# Tuning a minibinder against a rhodanese domain

The surface this binder covers is formed by two helical stretches and their neighbouring loops, where exposed leucines lie among acidic side chains and accessible backbone groups. It belongs to the rhodanese domain-containing protein CG4456-like from Pterygota, and the sequence shown may be one domain of that protein.

Target sequence: MPTEIGPDHHLSYDDIVKLTKAKQIYLIDVREPQELKESGELPESVNIPLKDVSKALGELSDSEFQKKYNATKPGLDAPLVFSCRAGGRSLKALQTALELGYTKAKHYKGGFMDWEQHTKSKNS

The binder has 65 residues, folded into two helices joined by a loop.

Starting binder: YIYDMIKEILERMIRRIKRRIHRLARNRSPRNRREIRRIQKLLLLLAKILRAVQEEEERERRRQQ

Backbone model:
Amino acid sequence: MPTEIGPDHHLSYDDIVKLTKAKQIYLIDVREPQELKESGELPESVNIPLKDVSKALGELSDSEFQKKYNATKPGLDAPLVFSCRAGGRSLKALQTALELGYTKAKHYKGGFMDWEQHTKSKNS
Amino acid sequence: YIYDMIKEILERMIRRIKRRIHRLARNRSPRNRREIRRIQKLLLLLAKILRAVQEEEERERRRQQ
């Protein structure tokens, strides 16, 4: 049970858009790669499936992380934001990151479902 | 009870160790980054132990019902 996680750890669609444009976010999509192929990706996200989060953030060296994910490994003060489809997996990833000492970690509560809904309305 | 004591000890250790890695993170030298990763492995182990203690406490509670 995540006793340290509250409303201040949740980000909205508007937050994601604003922070991404400002380059003030490190966005991690914890869905499986097949879900990204089928549904699409969040902009500038790094895909780290939920099962791999603890190893990626707590065990891999900077060079190993770069090689595997083609992205710079985030520092402990990085503004991590986890996302999945609907919020469940990203909450678990957030808890793992907090356990590892990533104190600025948050999650996109609405996930890709929420992203899709907002961007679909814009495209029509 | 004993489970509360063990959990408190583990939680205190985790807090101290997290403070340690944040002090190290102030200087992002390669040596400090390696040390942080080594300590993060310990944090993952301690988290597993804490979960195991919580699970054993839950099993004991169920046995006493």

All structures and outcomes here are computed, and none comes from measurement. Each round alters the running best and is compared with it.

## Round 1

What happens when I36M and K41L are made in the binder's second helix?

The variant is predicted to bind far more weakly, so the starting design remains the running best. Binder Ile36 grazes target Leu76, and binder Lys41 rests against target Glu59, an acidic neighbour that suits lysine. The variant cannot be placed reliably on the target, and the loss cannot be assigned to either change.

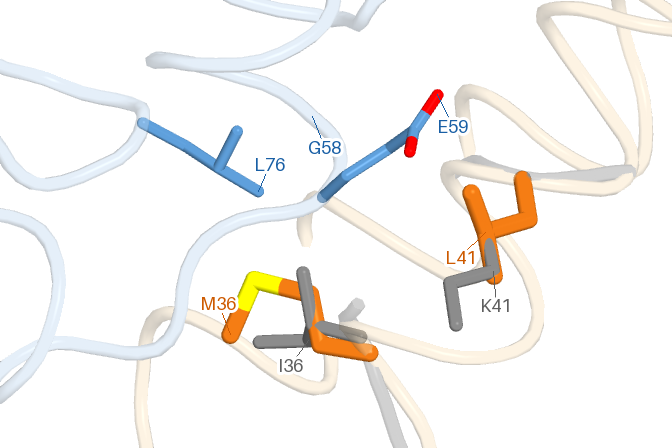
K41L and I36M are laid onto the earlier design's pose, with old side chains gray, new ones orange, and target Gly58, Glu59 and Leu76 blue. Dashes in these pictures mark polar contacts in a single prediction; the description keeps to bonds found in a majority of the models.

## Round 2

How do A47H and L50Y, further along that helix, affect the design?

They bring a predicted gain and are carried forward. Binder Ala47 only brushes target Glu99, whereas His47 lies against both Glu99 and Pro2. Binder Leu50 has no lasting partner, whereas Tyr50 reaches target Met1 and Pro2. The larger rings plausibly extend the interface over the target's N-terminus, though their separate shares are unknown.

Elsewhere, binder Glu11 and Ile14 now meet target Pro2, and binder Lys18 hydrogen-bonds to target Thr3. Binder His22 and Lys41 lose their packing with target Thr103 and Glu59, respectively.

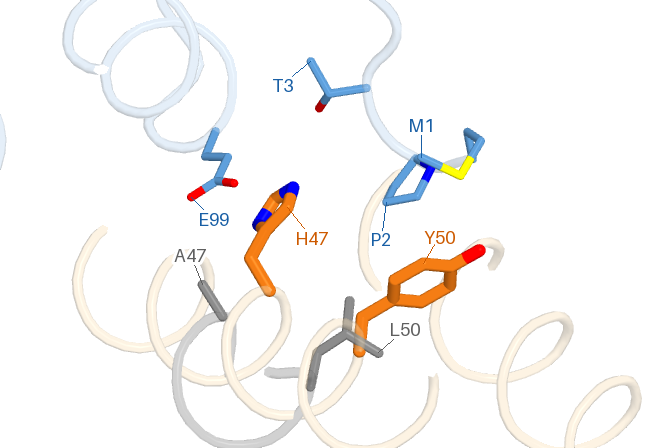
A47H and L50Y are shown with target Met1, Pro2, Thr3 and Glu99.

## Round 3

What does Y1S do at the binder's N-terminus?

The variant scores above the running best and replaces it. Neither tyrosine nor serine keeps hold of the target here, so the contacts do not explain the gain.

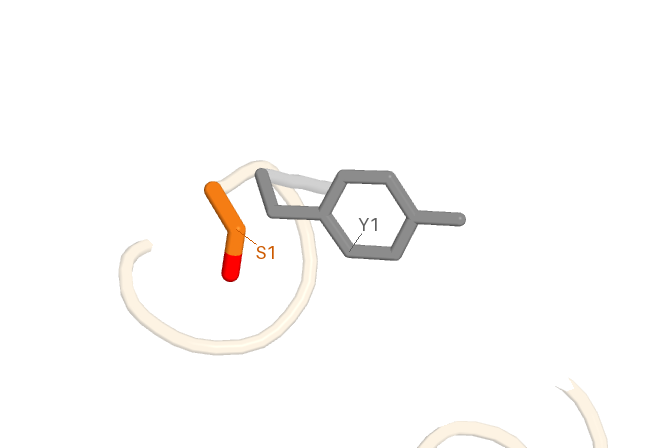
Y1S is shown with no target residue near enough to draw.

## Round 4

What follows from L43H and R51H in the binder's second helix?

Predicted binding is much weaker, and both changes are dropped. Binder Leu43 lightly touches target Glu99 and Leu100, while binder Arg51 forms a salt bridge with that glutamate. No dependable complex emerges for the variant. Histidine is more polar than leucine, and shorter than arginine and mostly uncharged, so either change could be responsible.

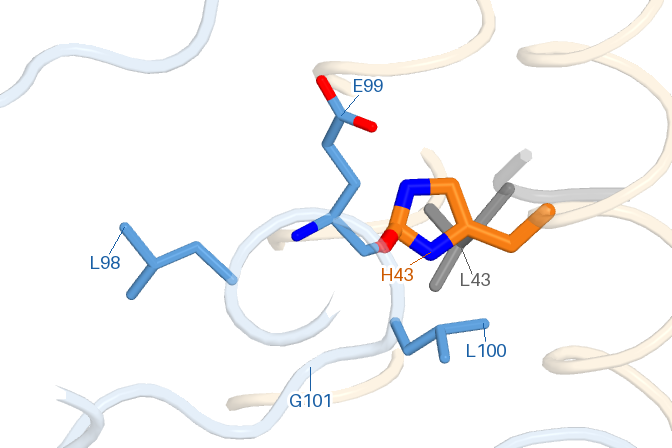
L43H is shown beside target Leu98, Glu99, Leu100 and Gly101.

## Round 5

How does the binder respond to Q54N, which shortens a side chain in its second helix?

It scores about level with the running best, which stands. Binder Gln54 just reaches target Met1, and Asn54 has no regular partner, suggesting that this fringe contact contributes little.

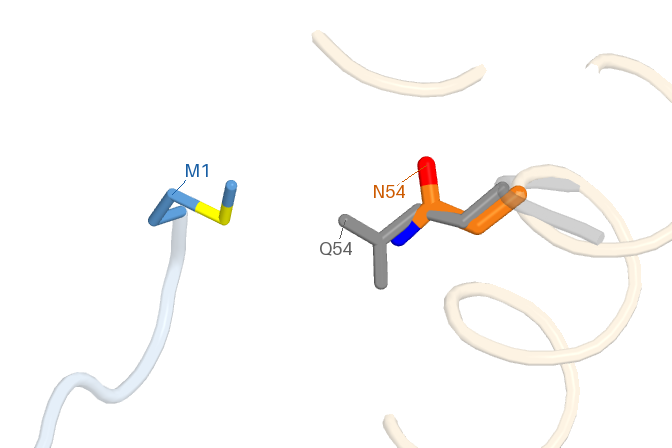
Q54N is shown near target Met1.

## Round 6

What comes of R28K in the binder's loop together with K41R in its second helix?

Predicted binding is essentially unchanged, and neither is kept. In the running best, binder Arg28 and Lys41 only skim target Gly75 and Glu59, respectively. Their replacements keep the positive charge but make no persistent contact, so apparently little is at stake.

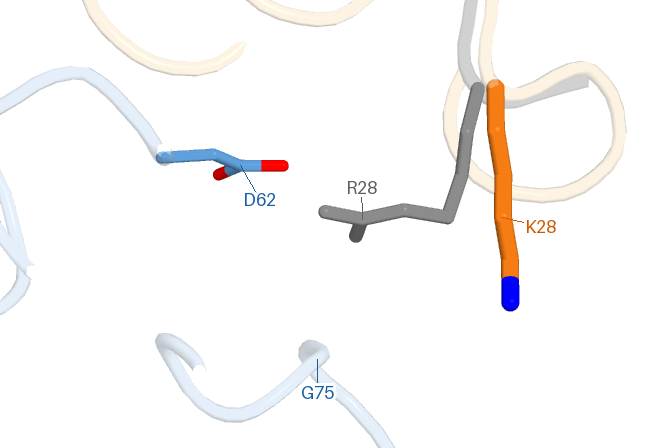
R28K is shown with target Asp62 and Gly75.

## Round 7

How does the binder fare with E11V in its first helix and Q40Y in its second?

The result is a large predicted loss, and the pair is discarded. Binder Glu11 hydrogen-bonds to the backbone of target Met1 and leans on Pro2. Binder Gln40 sits against target Leu100 and hydrogen-bonds to its backbone. The variant has no trustworthy placement. A bulky tyrosine may be unable to reproduce glutamine's close polar fit, but this round does not isolate it.

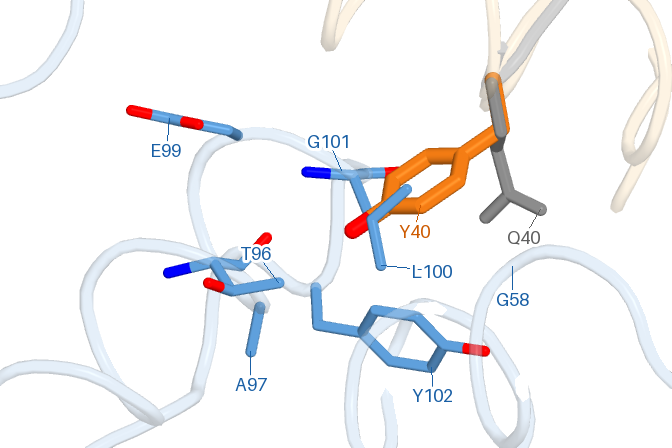
Q40Y is laid onto the earlier design's pose among target residues including Gly58, Thr96, Leu100 and Tyr102.

## Round 8

What is the effect of H22E in the binder's first helix combined with R51H?

This variant is expected to be a much weaker binder and is set aside. Binder His22 nestles against target Leu76 and Thr103 and hydrogen-bonds to the Gly101 backbone, while Glu22 keeps none of this. Binder His51 offers target Glu99 a hydrogen bond in place of arginine's salt bridge.

Binder Ile21 also loses target Leu76, and binder His47 loses a hydrogen bond it makes to target Thr3 in the running best. Both helices seem to loosen, and either change may contribute.

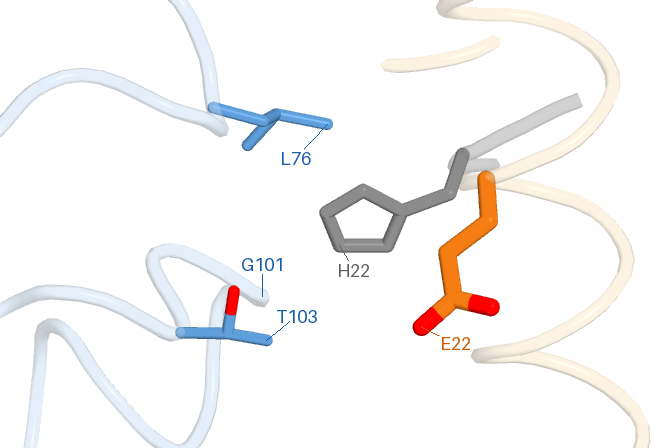
H22E is shown with target Leu76, Gly101 and Thr103.

## Round 9

What do L44Y and R51L do in the binder's second helix?

The variant scores far below the running best and is not kept. Binder Leu44 makes a hydrophobic contact with target Leu100, and binder Arg51 pairs with target Glu99. Tyrosine might crowd the first site, and leucine cannot form a salt bridge at the second. Without a reliable model of the new complex, both explanations remain tentative.

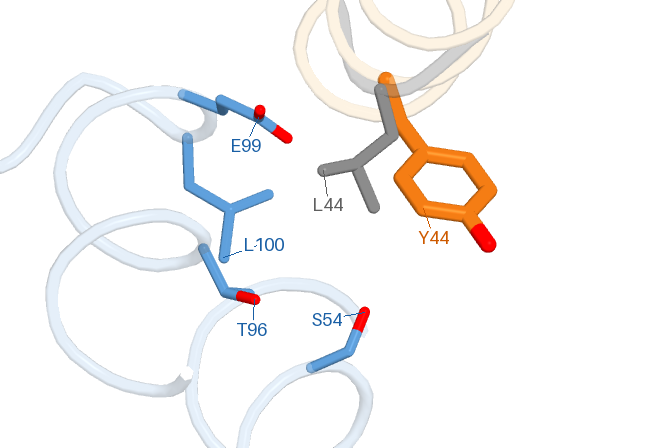
L44Y is laid onto the earlier design's pose beside target Ser54, Thr96, Glu99 and Leu100.

## Round 10

What if E11L and R33L replace a charged residue in each binder helix?

Predicted binding stays about the same, as does the running best. Binder Leu11 lies against target Met1 and Pro2 without glutamate's hydrogen bond. Binder Leu33 merely grazes target Asp62, where arginine forms a salt bridge. The bond from binder His47 to target Thr3 also goes. These polar contacts appear dispensable, unless the new packing offsets their loss.

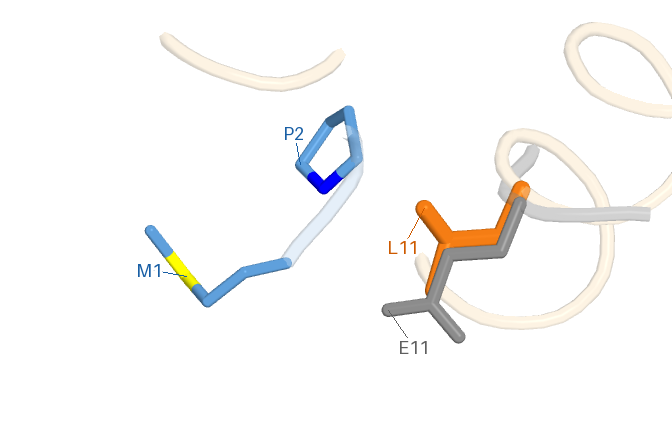
E11L is shown with target Met1 and Pro2.

## Round 11

Where do H47F and Q54D, both in the binder's second helix, leave the design?

There is no clear predicted difference, and neither is adopted. Binder Phe47 cannot make histidine's hydrogen bond to target Thr3, but it covers Pro2 and Glu99, suggesting that either ring can serve. Binder Asp54 gives up a faint contact with target Met1.

Meanwhile, binder His22 gains packing with target Gly101, binder Ile14 leaves target Pro2, and binder Lys18 loses its bond to target Thr3.

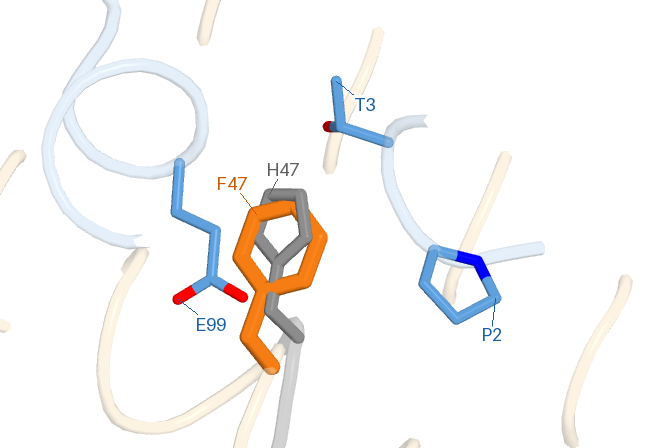
H47F is shown with target Pro2, Thr3 and Glu99.

## Round 12

What results from I21V and A25I, one turn apart in the binder's first helix?

The design is predicted to bind much more weakly, and the running best stays. Binder Ile21 presses against target Leu76, which binder Ala25 touches lightly. The variant finds no convincing position on the target. Valine may fall short of that leucine, or isoleucine may overfill the space that alanine occupies.

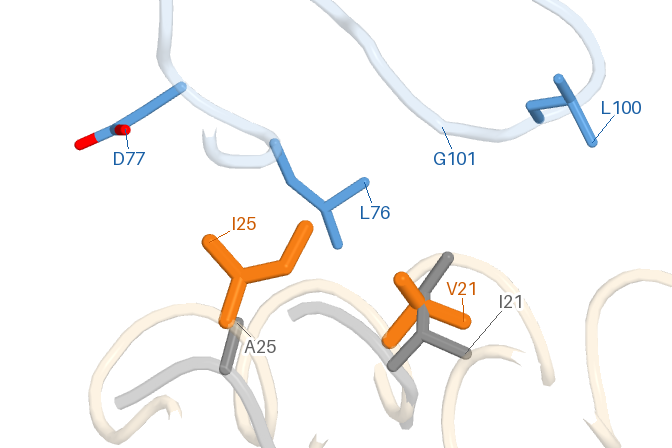
I21V and A25I are laid onto the earlier design's pose near target Leu76, Asp77, Leu100 and Gly101.

## Round 13

How do I17L in the binder's first helix and R33D in its second play out?

The variant is predicted to bind more tightly and becomes the running best. Binder position 17 has no stable target contact before or after. Binder Asp33 puts a like charge near target Asp62 in place of a salt bridge, which would ordinarily be unfavorable. Binder Arg37 does gain packing against target Gly58, but the contacts do not really explain the result, and neither change can take sole credit.

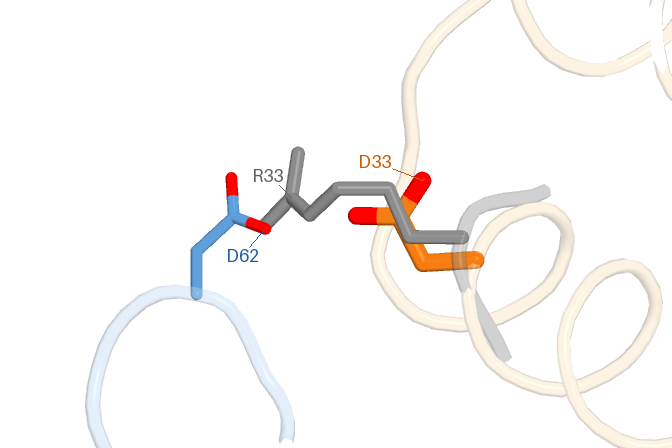
R33D is shown near target Asp62.

## Round 14

What happens when P30E and R34E add negative charge early in the binder's second helix?

The variant scores roughly the same and is not carried forward. Neither position engages the target before or after, which probably explains the tolerance.

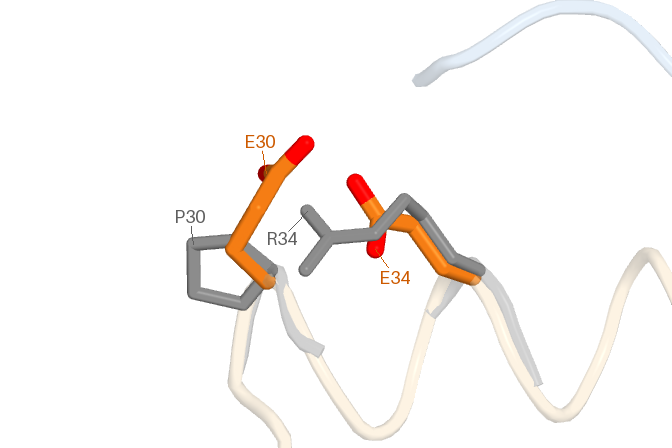
P30E and R34E are shown with no target residue close enough to draw.

## Round 15

What does the charge reversal E8R do in the binder's first helix?

Predicted binding hardly moves, so the binder keeps Glu8. Neither side chain has a consistent target partner. Binder Arg37 loses its packing with target Gly58, which suggests that this contact is not decisive.

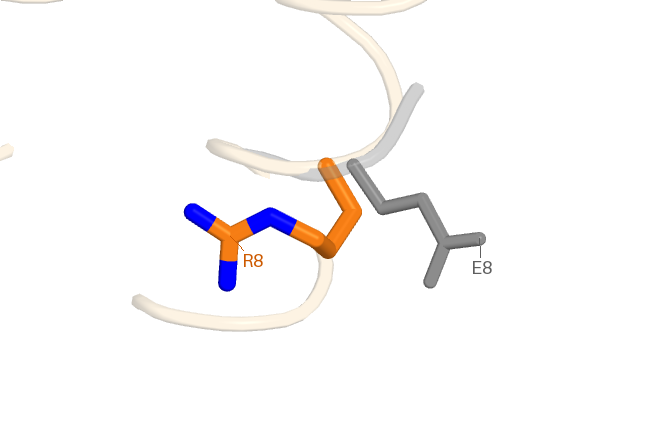
E8R is shown with no target residue within drawing range.

## Round 16

How does H22F, exchanging one ring for another in the binder's first helix, compare?

It gives a predicted loss, and histidine stays. Binder Phe22 fits against target Leu76, Gly101 and Thr103 but cannot make histidine's hydrogen bond to the Gly101 backbone. Binder Lys18 and His47 also lose their bonds to target Thr3. Packing alone seems insufficient here, a reading consistent with round 8, where the bond to Gly101 also disappears.

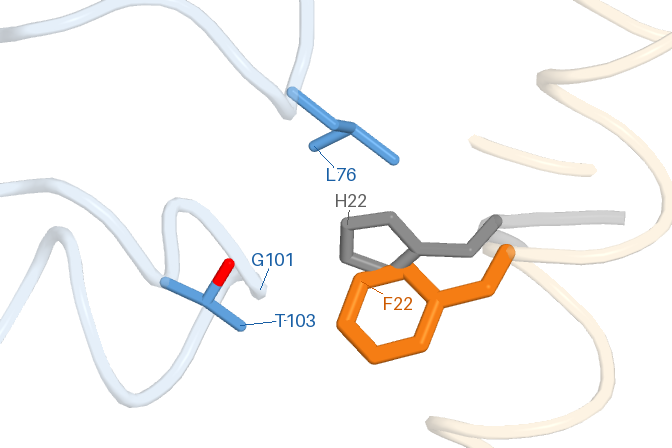
H22F is shown with target Leu76, Gly101 and Thr103.

## Round 17

What follows from E11A together with Q64N near the binder's C-terminus?

The variant is expected to bind about equally well, and the running best is retained. Binder Ala11 only brushes target Pro2, against which glutamate rests, and binder position 64 makes no sustained contact in either form. With round 10, this suggests that position 11 is tolerant and that Q40Y is the likelier cause of the loss in round 7.

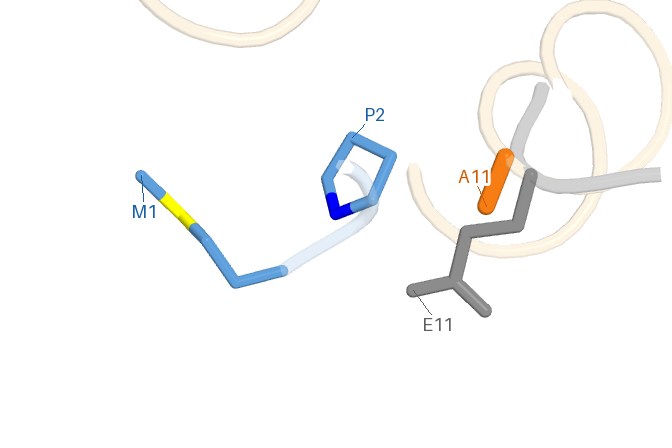
E11A is shown with target Met1 and Pro2.

## What this target wants from a binder

The best design overall comes from round 13 and carries Y1S, I17L, R33D, A47H and L50Y. It is predicted to bind far more tightly than the start, and its interface is modelled with confidence.

Final binder: SIYDMIKEILERMIRRLKRRIHRLARNRSPRNDREIRRIQKLLLLLHKIYRAVQEEEERERRRQQ

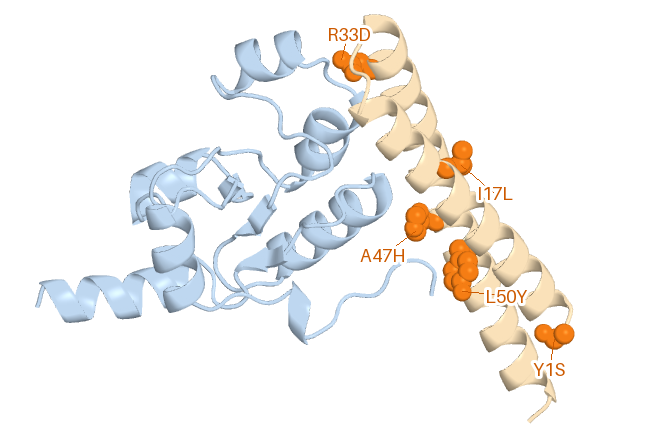
The whole final complex is shown with the target pale blue, the binder pale orange, and side chains that differ from the start as orange spheres.

The predictions favor a binder that pairs hydrophobic packing with hydrogen bonds to the target's backbone. Binder Ile21 and Leu44 cover target Leu76 and Leu100, while binder Lys18, Gln40 and His22 bond to the backbone of target Leu98, Leu100 and Gly101, respectively. A hydrogen-bonding ring at position 22 has the clearest support, since it is tested alone. The others rest on modelled contacts or paired changes.

The predictions also favor aromatic side chains at binder positions 47 and 50, reaching toward the target's N-terminus, and arginine at 51, facing target Glu99. Every variant lacking that arginine shows a large predicted loss, although each carries a second change. Binder positions 8, 11, 30, 34, 54 and 64 tolerate the replacements tried, and position 33 needs no salt bridge.

The changes to avoid, on these predictions, are those that remove binder His22 or Arg51, along with the combinations that put tyrosine at 40 or 44, introduce histidine at 43, pair I36M with K41L, or reshape positions 21 and 25 beside target Leu76.